Researcher: The target is a bacterial hydrogenase maturation protease.

Target sequence: MDVKVIAVGNSFYGDDGVGAAVLDAIRESDSLPGIELIDIHTDALALLDHLEPGRAHIIVDAAQMGLEPGDVVAFRPDEVKLRIRQDNLSVHGFGLPEAFAMARQIGRMPEKVLIVGVEPARIVIDTGLSDVVAAAVPRVVSIIQAEVDPDGG

Starting binder sequence: MKLSEEELYEYFRLLVIYFLEADDSEEMEETYEAMLEIFEEMERASRSDEDGEEIRTARRLLEYAKIAVRQ

Here is the predicted structure of the unmutated complex.
Amino acid sequence: MDVKVIAVGNSFYGDDGVGAAVLDAIRESDSLPGIELIDIHTDALALLDHLEPGRAHIIVDAAQMGLEPGDVVAFRPDEVKLRIRQDNLSVHGFGLPEAFAMARQIGRMPEKVLIVGVEPARIVIDTGLSDVVAAAVPRVVSIIQAEVDPDGG
Amino acid sequence: MKLSEEELYEYFRLLVIYFLEADDSEEMEETYEAMLEIFEEMERASRSDEDGEEIRTARRLLEYAKIAVRQ
Repeated sequence: MDVKVIAVGNSFYGDDGVGAAVLDAIRESDSLPGIELIDIHTDALALLDHLEPGRAHIIVDAAQMGLEPGDVVAFRPDEVKLRIRQDNLSVHGFGLPEAFAMARQIGRMPEKVLIVGVEPARIVIDTGLSDVVAAAVPRVVSIIQAEVDPDGG
Repeated sequence: MKLSEEELYEYFRLLVIYFLEADDSEEMEETYEAMLEIFEEMERASRSDEDGEEIRTARRLLEYAKIAVRQ
């Protein structure tokens, strides 16, 4: 119930907009009332401003993980280096692993953080989501719903 | 200056890695001070009135590192 959902990515670059699309889906369906929704775009350092140690956090990120386009994987922060081969944040030299390490150093690392990675089909300016990634959005929402209310079936 | 802004930023990044791996407050503070010194060199090496992305990123990293040093 006390959960923040944080979207990462640039919605002008095709499937890199999947996080924003997930936030829009949550807002439109009213499926997770009272959940705080935050879009940090491509700014991994802004993540540090939004981490609150006493709350659960779910981060949605389009990431090349060596899987099939549209595949969705949920994993913990200590698995980022094993799971993510590349995402928009990592091309700037300061990605999720570095942001989490800094969060630990400044005392802002929450105990409950889940990363929901979506394998992109294409990262191309002005193309919108591919069909396969768009089809993954409801699955991401379902994972978030299960995390917020694990008793729901 | 002997190093370019880009070469200084690379060194700054290595200092950030060392900062993130620091085991005690003395090591952390010393690394933070080194980061500040390199950042000032980066500013001096810059030829623009407007900060580039590397300088903006380095400034933000210093702000977070300062929080860690002062807690």

All structures and binding effects here are computed predictions that only experiments could confirm.

The first round changes the binder's Ala22 to Ser and Ala65 to Ser. What happens?

Modeller: The result is a better predicted binder, and both mutations carry forward. In a binder loop, Ala22 only grazes the target's Gln105, whereas Ser22 makes a backbone hydrogen bond to it. Position 65, in helix 3, brushes target Met102 either way. Elsewhere, binder Tyr9 gains a hydrogen bond to the backbone of target His92, while binder Phe19 loses its packing against target Met102. Neither serine can be credited alone.

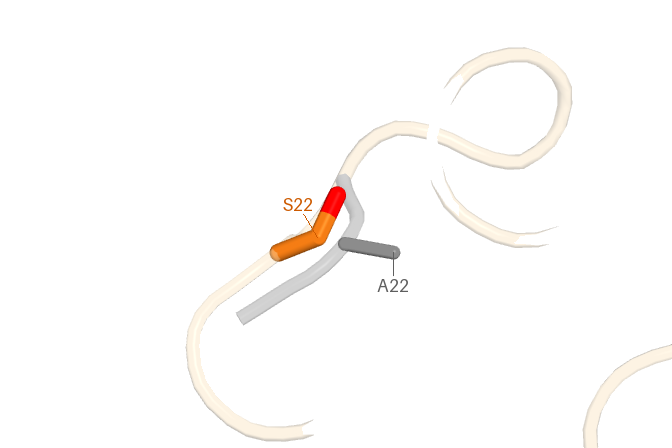
Ala22 to Ser, with the old side chain gray and the new one orange; target residues, blue in the close-ups, are too distant to appear here. Dashes in these pictures mark polar contacts in a single prediction; only those that persist from model to model count as bonds in the text.

Researcher: What about Ser65 to His?

Modeller: That makes a far poorer predicted binder, so serine stays. Ser65 lies just within reach of target Met102, but with histidine the binder cannot be placed reliably on the target. The ring may be too bulky for this spot, though there are no new contacts to confirm that.

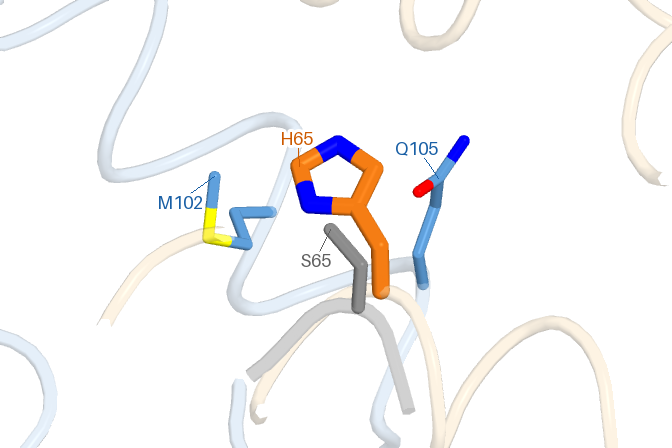
Ser65 to His, with target Met102 and Gln105.

Researcher: How does the design fare with Tyr9 to Trp and Leu61 to Asn?

Modeller: It is a much poorer predicted binder than the best design so far. Beforehand, Tyr9 in helix 1 rests against target His92 and hydrogen bonds to its backbone, while Leu61 in helix 3 packs against target Leu45 and Phe94. Afterwards, no trustworthy bound arrangement emerges. Polar asparagine probably suits that greasy patch badly, but the larger tryptophan could also contribute.

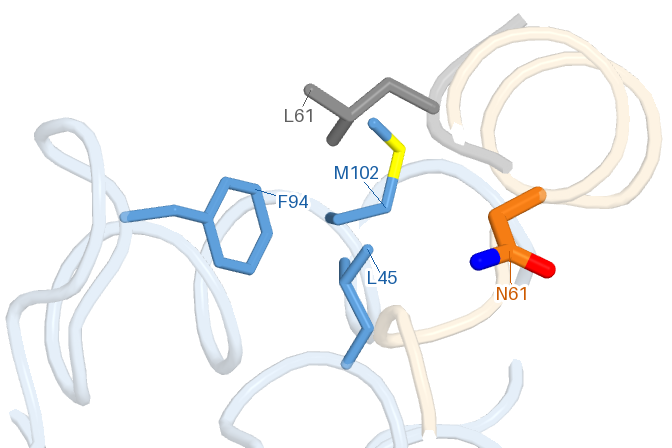
Leu61 to Asn, overlaid on the earlier design's pose, with target Leu45, Phe94 and Met102.

Researcher: And Tyr9 to Phe with Tyr64 to Val?

Modeller: This is also a far poorer predicted binder. In helix 3, Tyr64 lays its ring against target Leu48, Met102 and Ile106 and hydrogen bonds to target Asp49. The variant's placement is too uncertain to read contacts from. Valine lacks tyrosine's reach and both mutations remove a hydroxyl, so either could plausibly cost an interaction.

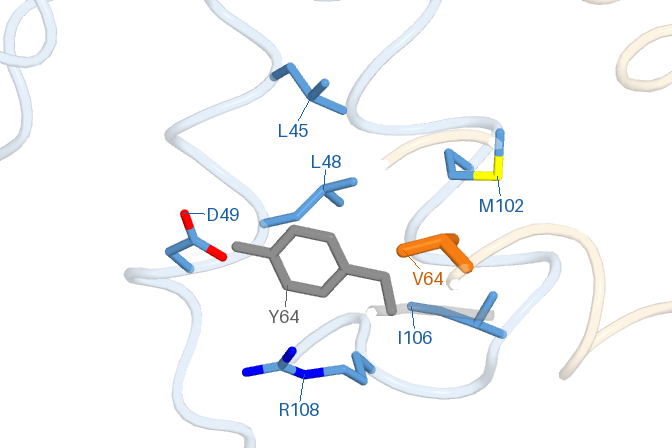
Tyr64 to Val, with target Leu45, Leu48, Asp49, Met102, Ile106 and Arg108.

Researcher: What comes of Thr57 to Ile and Arg60 to Met, both in helix 3?

Modeller: A much poorer predicted binder, and the pair is dropped. Arg60 forms a salt bridge with target Asp43 and leans on target Leu45. Uncharged methionine keeps only the packing. Thr57 skims target Leu45 and His92, and isoleucine retains just the light touch on Leu45. The lost charge pair is the likeliest cause, although this round does not isolate it.

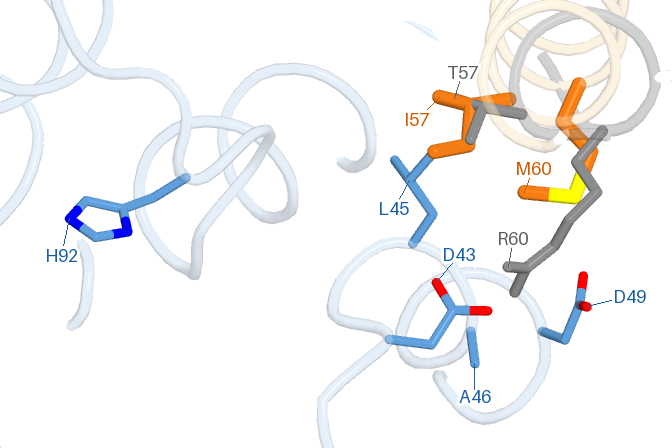
Arg60 to Met and Thr57 to Ile, with target Asp43, Leu45, Ala46, Asp49 and His92.

Researcher: What does Ala34 to Arg do?

Modeller: It gives a comparable predicted binder and is not kept. Neither side chain at this helix 2 position makes a lasting contact with the target, so the added charge seems to find no partner there.

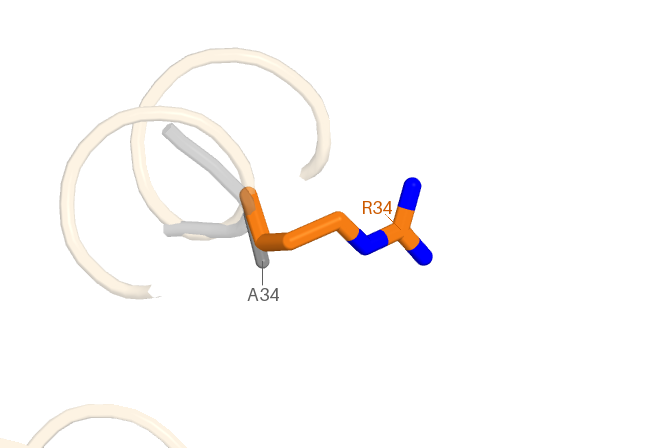
Ala34 to Arg, with no target residue near enough to show.

Researcher: How about Ile17 to His together with Leu61 to Ile?

Modeller: That variant is a better predicted binder and becomes the best design so far. Ile61 covers target Leu45 and Phe94 as leucine did, and binder Tyr64 picks up packing against that same Leu45. Position 17, in helix 1, has no consistent target contact before or after. Isoleucine stays hydrophobic but branches closer to the backbone, which may adjust the fit of helix 3. Its contribution cannot be separated from the histidine's.

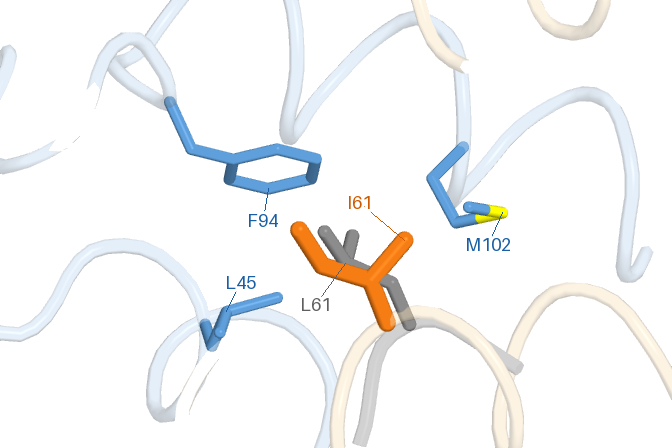
Leu61 to Ile, with target Leu45, Phe94 and Met102.

Researcher: Suppose Tyr9 to Phe is paired with Tyr64 to Arg?

Modeller: The pair yields a far poorer predicted binder, so both tyrosines stay. Arg64 turns the hydrogen bond with target Asp49 into a salt bridge and still meets target Leu48 and Met102, but loses Leu45 and Ile106. Phe9 stays against target His92 without the hydrogen bond. Binder Phe19 also gains a backbone hydrogen bond to target Gln105. Apparently these gains cannot make up for the lost ring at 64, the lost hydroxyl at 9, or both.

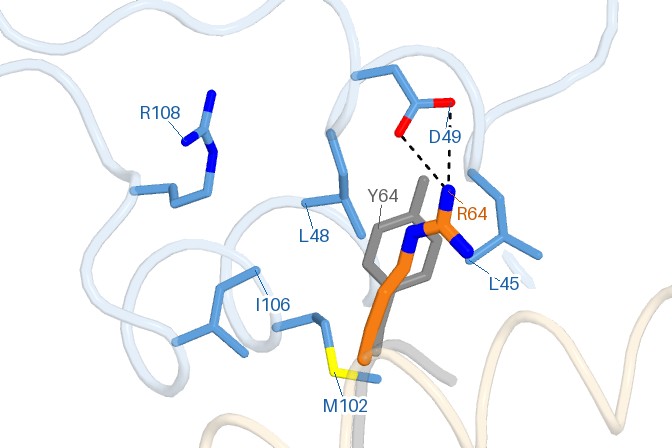
Tyr64 to Arg, with target Leu45, Leu48, Asp49, Met102, Ile106 and Arg108.

Researcher: What is the effect of Leu20 to Phe, in helix 1?

Modeller: This single mutation makes a much poorer predicted binder. Leu20 nestles against target Glu98, Ala101 and Met102. Phenylalanine keeps the backbone hydrogen bond to target Gln105, but its packing shifts to Met102 and Gln105. Binder Thr57 now meets target His92 and binder Ile61 meets target Met102, while binder Tyr64 loses target Leu45. The rigid ring seems to fit leucine's niche poorly and disturb the wider interface, so leucine stays.

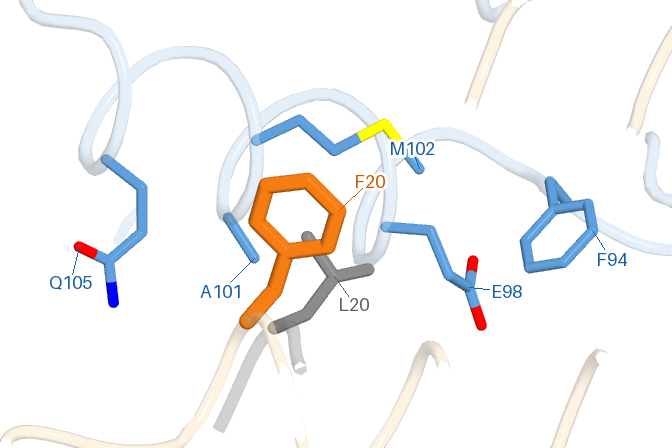
Leu20 to Phe, with target Phe94, Glu98, Ala101, Met102 and Gln105.

Researcher: And Ile38 to Val with Arg56 to Asp?

Modeller: Predicted binding is about the same, and neither is retained. Position 38 in helix 2 and position 56 in helix 3 have no stable target contacts in either form. Binder Glu53 gains a hydrogen bond to target His92, with no evident net benefit.

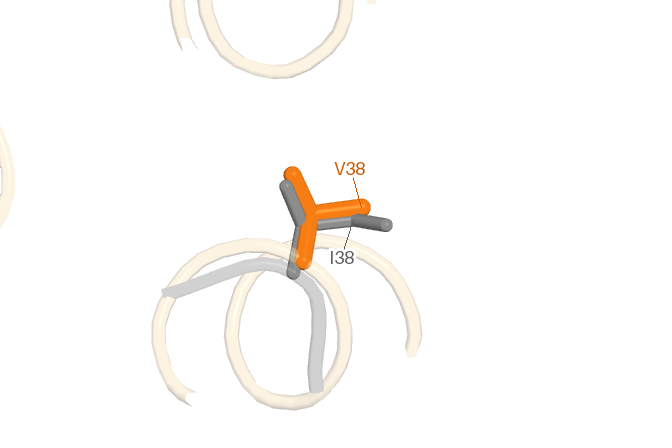
Ile38 to Val, with no target residue close enough to draw.

Researcher: What happens with Tyr9 to Arg and Arg60 to Lys?

Modeller: The design is a poorer predicted binder and is set aside. Arg9 loses tyrosine's packing and hydrogen bond with target His92. Lys60 still lies against target Leu45 but lacks the salt bridge to target Asp43. That suggests the bridge depends on arginine's reach or forked tip as well as its charge, though either mutation could explain the decline.

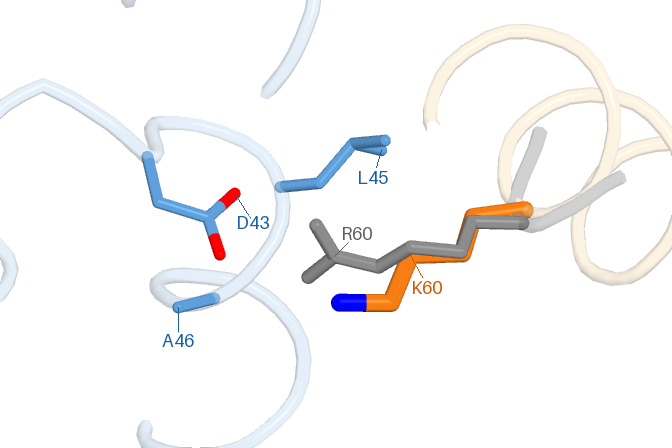
Arg60 to Lys, with target Asp43, Leu45 and Ala46.

Researcher: How does Glu10 to Asp fare?

Modeller: It is a similar predicted binder, so glutamate remains. The mutation shortens an acidic side chain in helix 1, and neither version engages the target consistently.

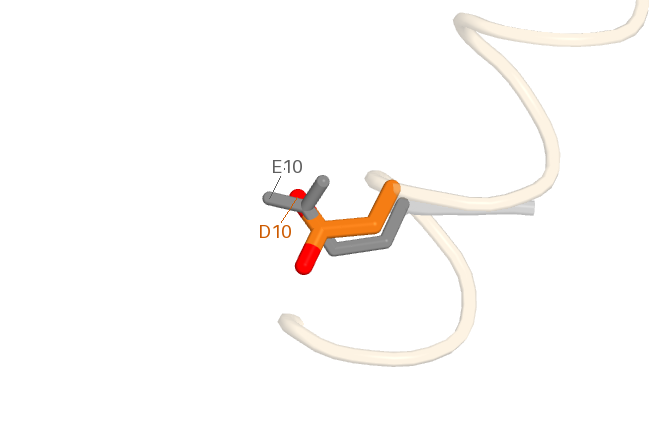
Glu10 to Asp, with no target residue within drawing distance.

Researcher: What about Arg13 to Ile?

Modeller: That produces a better predicted binder, now the best design so far. Arg13, in helix 1, only brushes target His92 and Gly93, whereas isoleucine packs against Gly93. Glycine leaves the loop backbone accessible, and a compact hydrophobic group may settle on it more readily than a long, flexible, charged one.

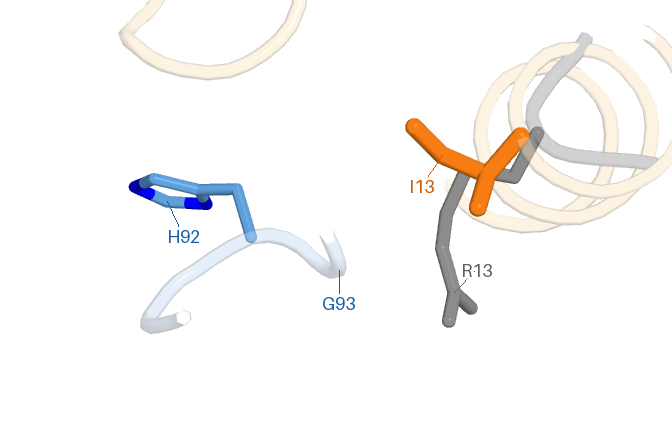
Arg13 to Ile, with target His92 and Gly93.

Researcher: What follows from Leu20 to Tyr and Tyr64 to Gln?

Modeller: A far poorer predicted binder, which is discarded. Leu20 and Tyr64 both touch target Met102 and between them cover much of the surface around it. Their replacements give no dependable model of the complex. An oversized ring at 20 and a missing ring at 64 would both fit earlier rounds, but that remains an inference.

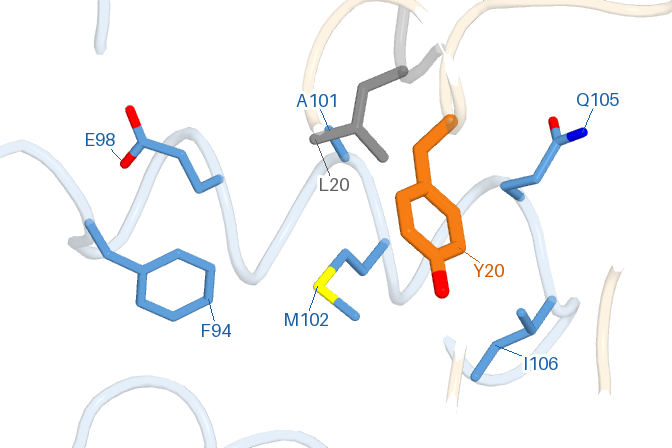
Leu20 to Tyr, with target Phe94, Glu98, Ala101, Met102, Gln105 and Ile106.

Researcher: And the binder's own Asp49 to Gly, with Thr57 to Asp?

Modeller: Predicted binding is essentially unchanged, so neither carries forward. Binder position 49 sits in a loop with no persistent target contact either way. Asp57 packs against target Leu45, which threonine only grazes, yet the closer contact brings no apparent advantage.

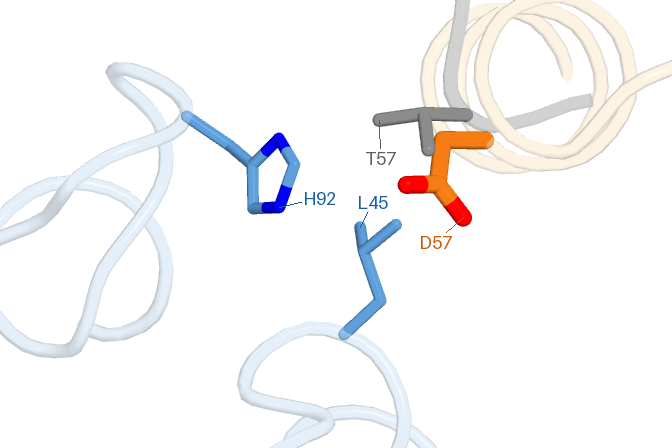
Thr57 to Asp, with target Leu45 and His92.

Researcher: What if Thr57 to Asp comes with Ser65 to Ala instead?

Modeller: That is again a comparable predicted binder, and it is not adopted. Asp57 rests against target Leu45, and position 65 still skims target Met102. Binder Phe19 regains packing on that methionine while binder Tyr64 loses target Leu45, changes that may offset each other.

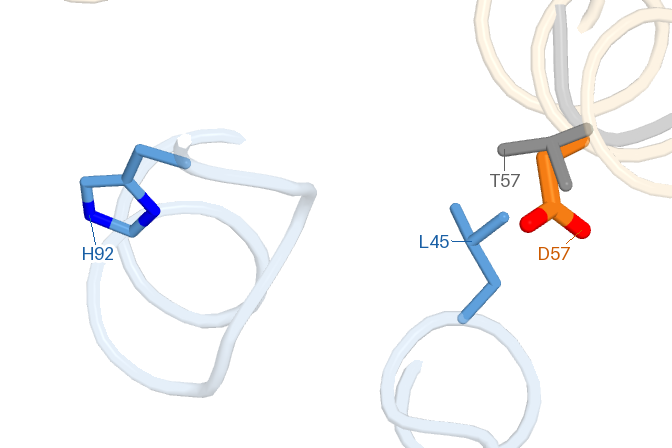
Thr57 to Asp, shown beside target Leu45 and His92.

Researcher: Which design is best overall?

Modeller: The one carrying Arg13 to Ile, Ile17 to His, Ala22 to Ser, Leu61 to Ile and Ala65 to Ser. It is a far better predicted binder than the start, with a confidently modelled interface.

Final sequence: MKLSEEELYEYFILLVHYFLESDDSEEMEETYEAMLEIFEEMERASRSDEDGEEIRTARRILEYSKIAVRQ

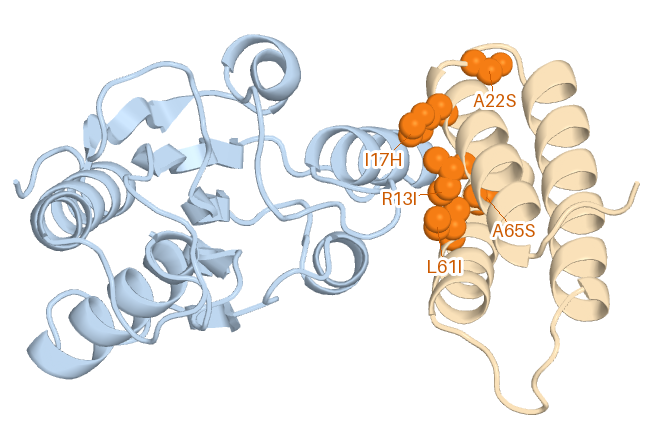
The whole final complex, with the target pale blue, the binder pale orange and side chains that differ from the start as orange spheres.

Researcher: So what does this target want from a binder?

Modeller: The predictions favor closely fitted hydrophobic packing from helices 1 and 3, edged with polar contacts. They favor leucine at binder position 20 against target Glu98, Ala101 and Met102, and isoleucine or leucine at 61 against target Leu45 and Phe94. Tyrosine at 64 combines broad packing with a hydrogen bond to target Asp49, and arginine at 60 pairs with target Asp43.

Along the target's loop, they favor tyrosine at binder position 9 for the His92 backbone and isoleucine at 13 for Gly93. In the final model, binder His17 also hydrogen bonds to target Glu98 and the Gly93 backbone, contacts not evident when it first appears. Binder Val16 meets target Phe94, Met28 and Ala68 meet target Gln105, and Ile67 and Gln71 meet target Ile106, though no round tests those positions.

The predictions disfavor an aromatic ring at binder position 20 and histidine at 65, where small side chains fit. With less certainty, because those mutations come in pairs, they also disfavor a polar residue at 61 and replacing Tyr9, Arg60 or Tyr64.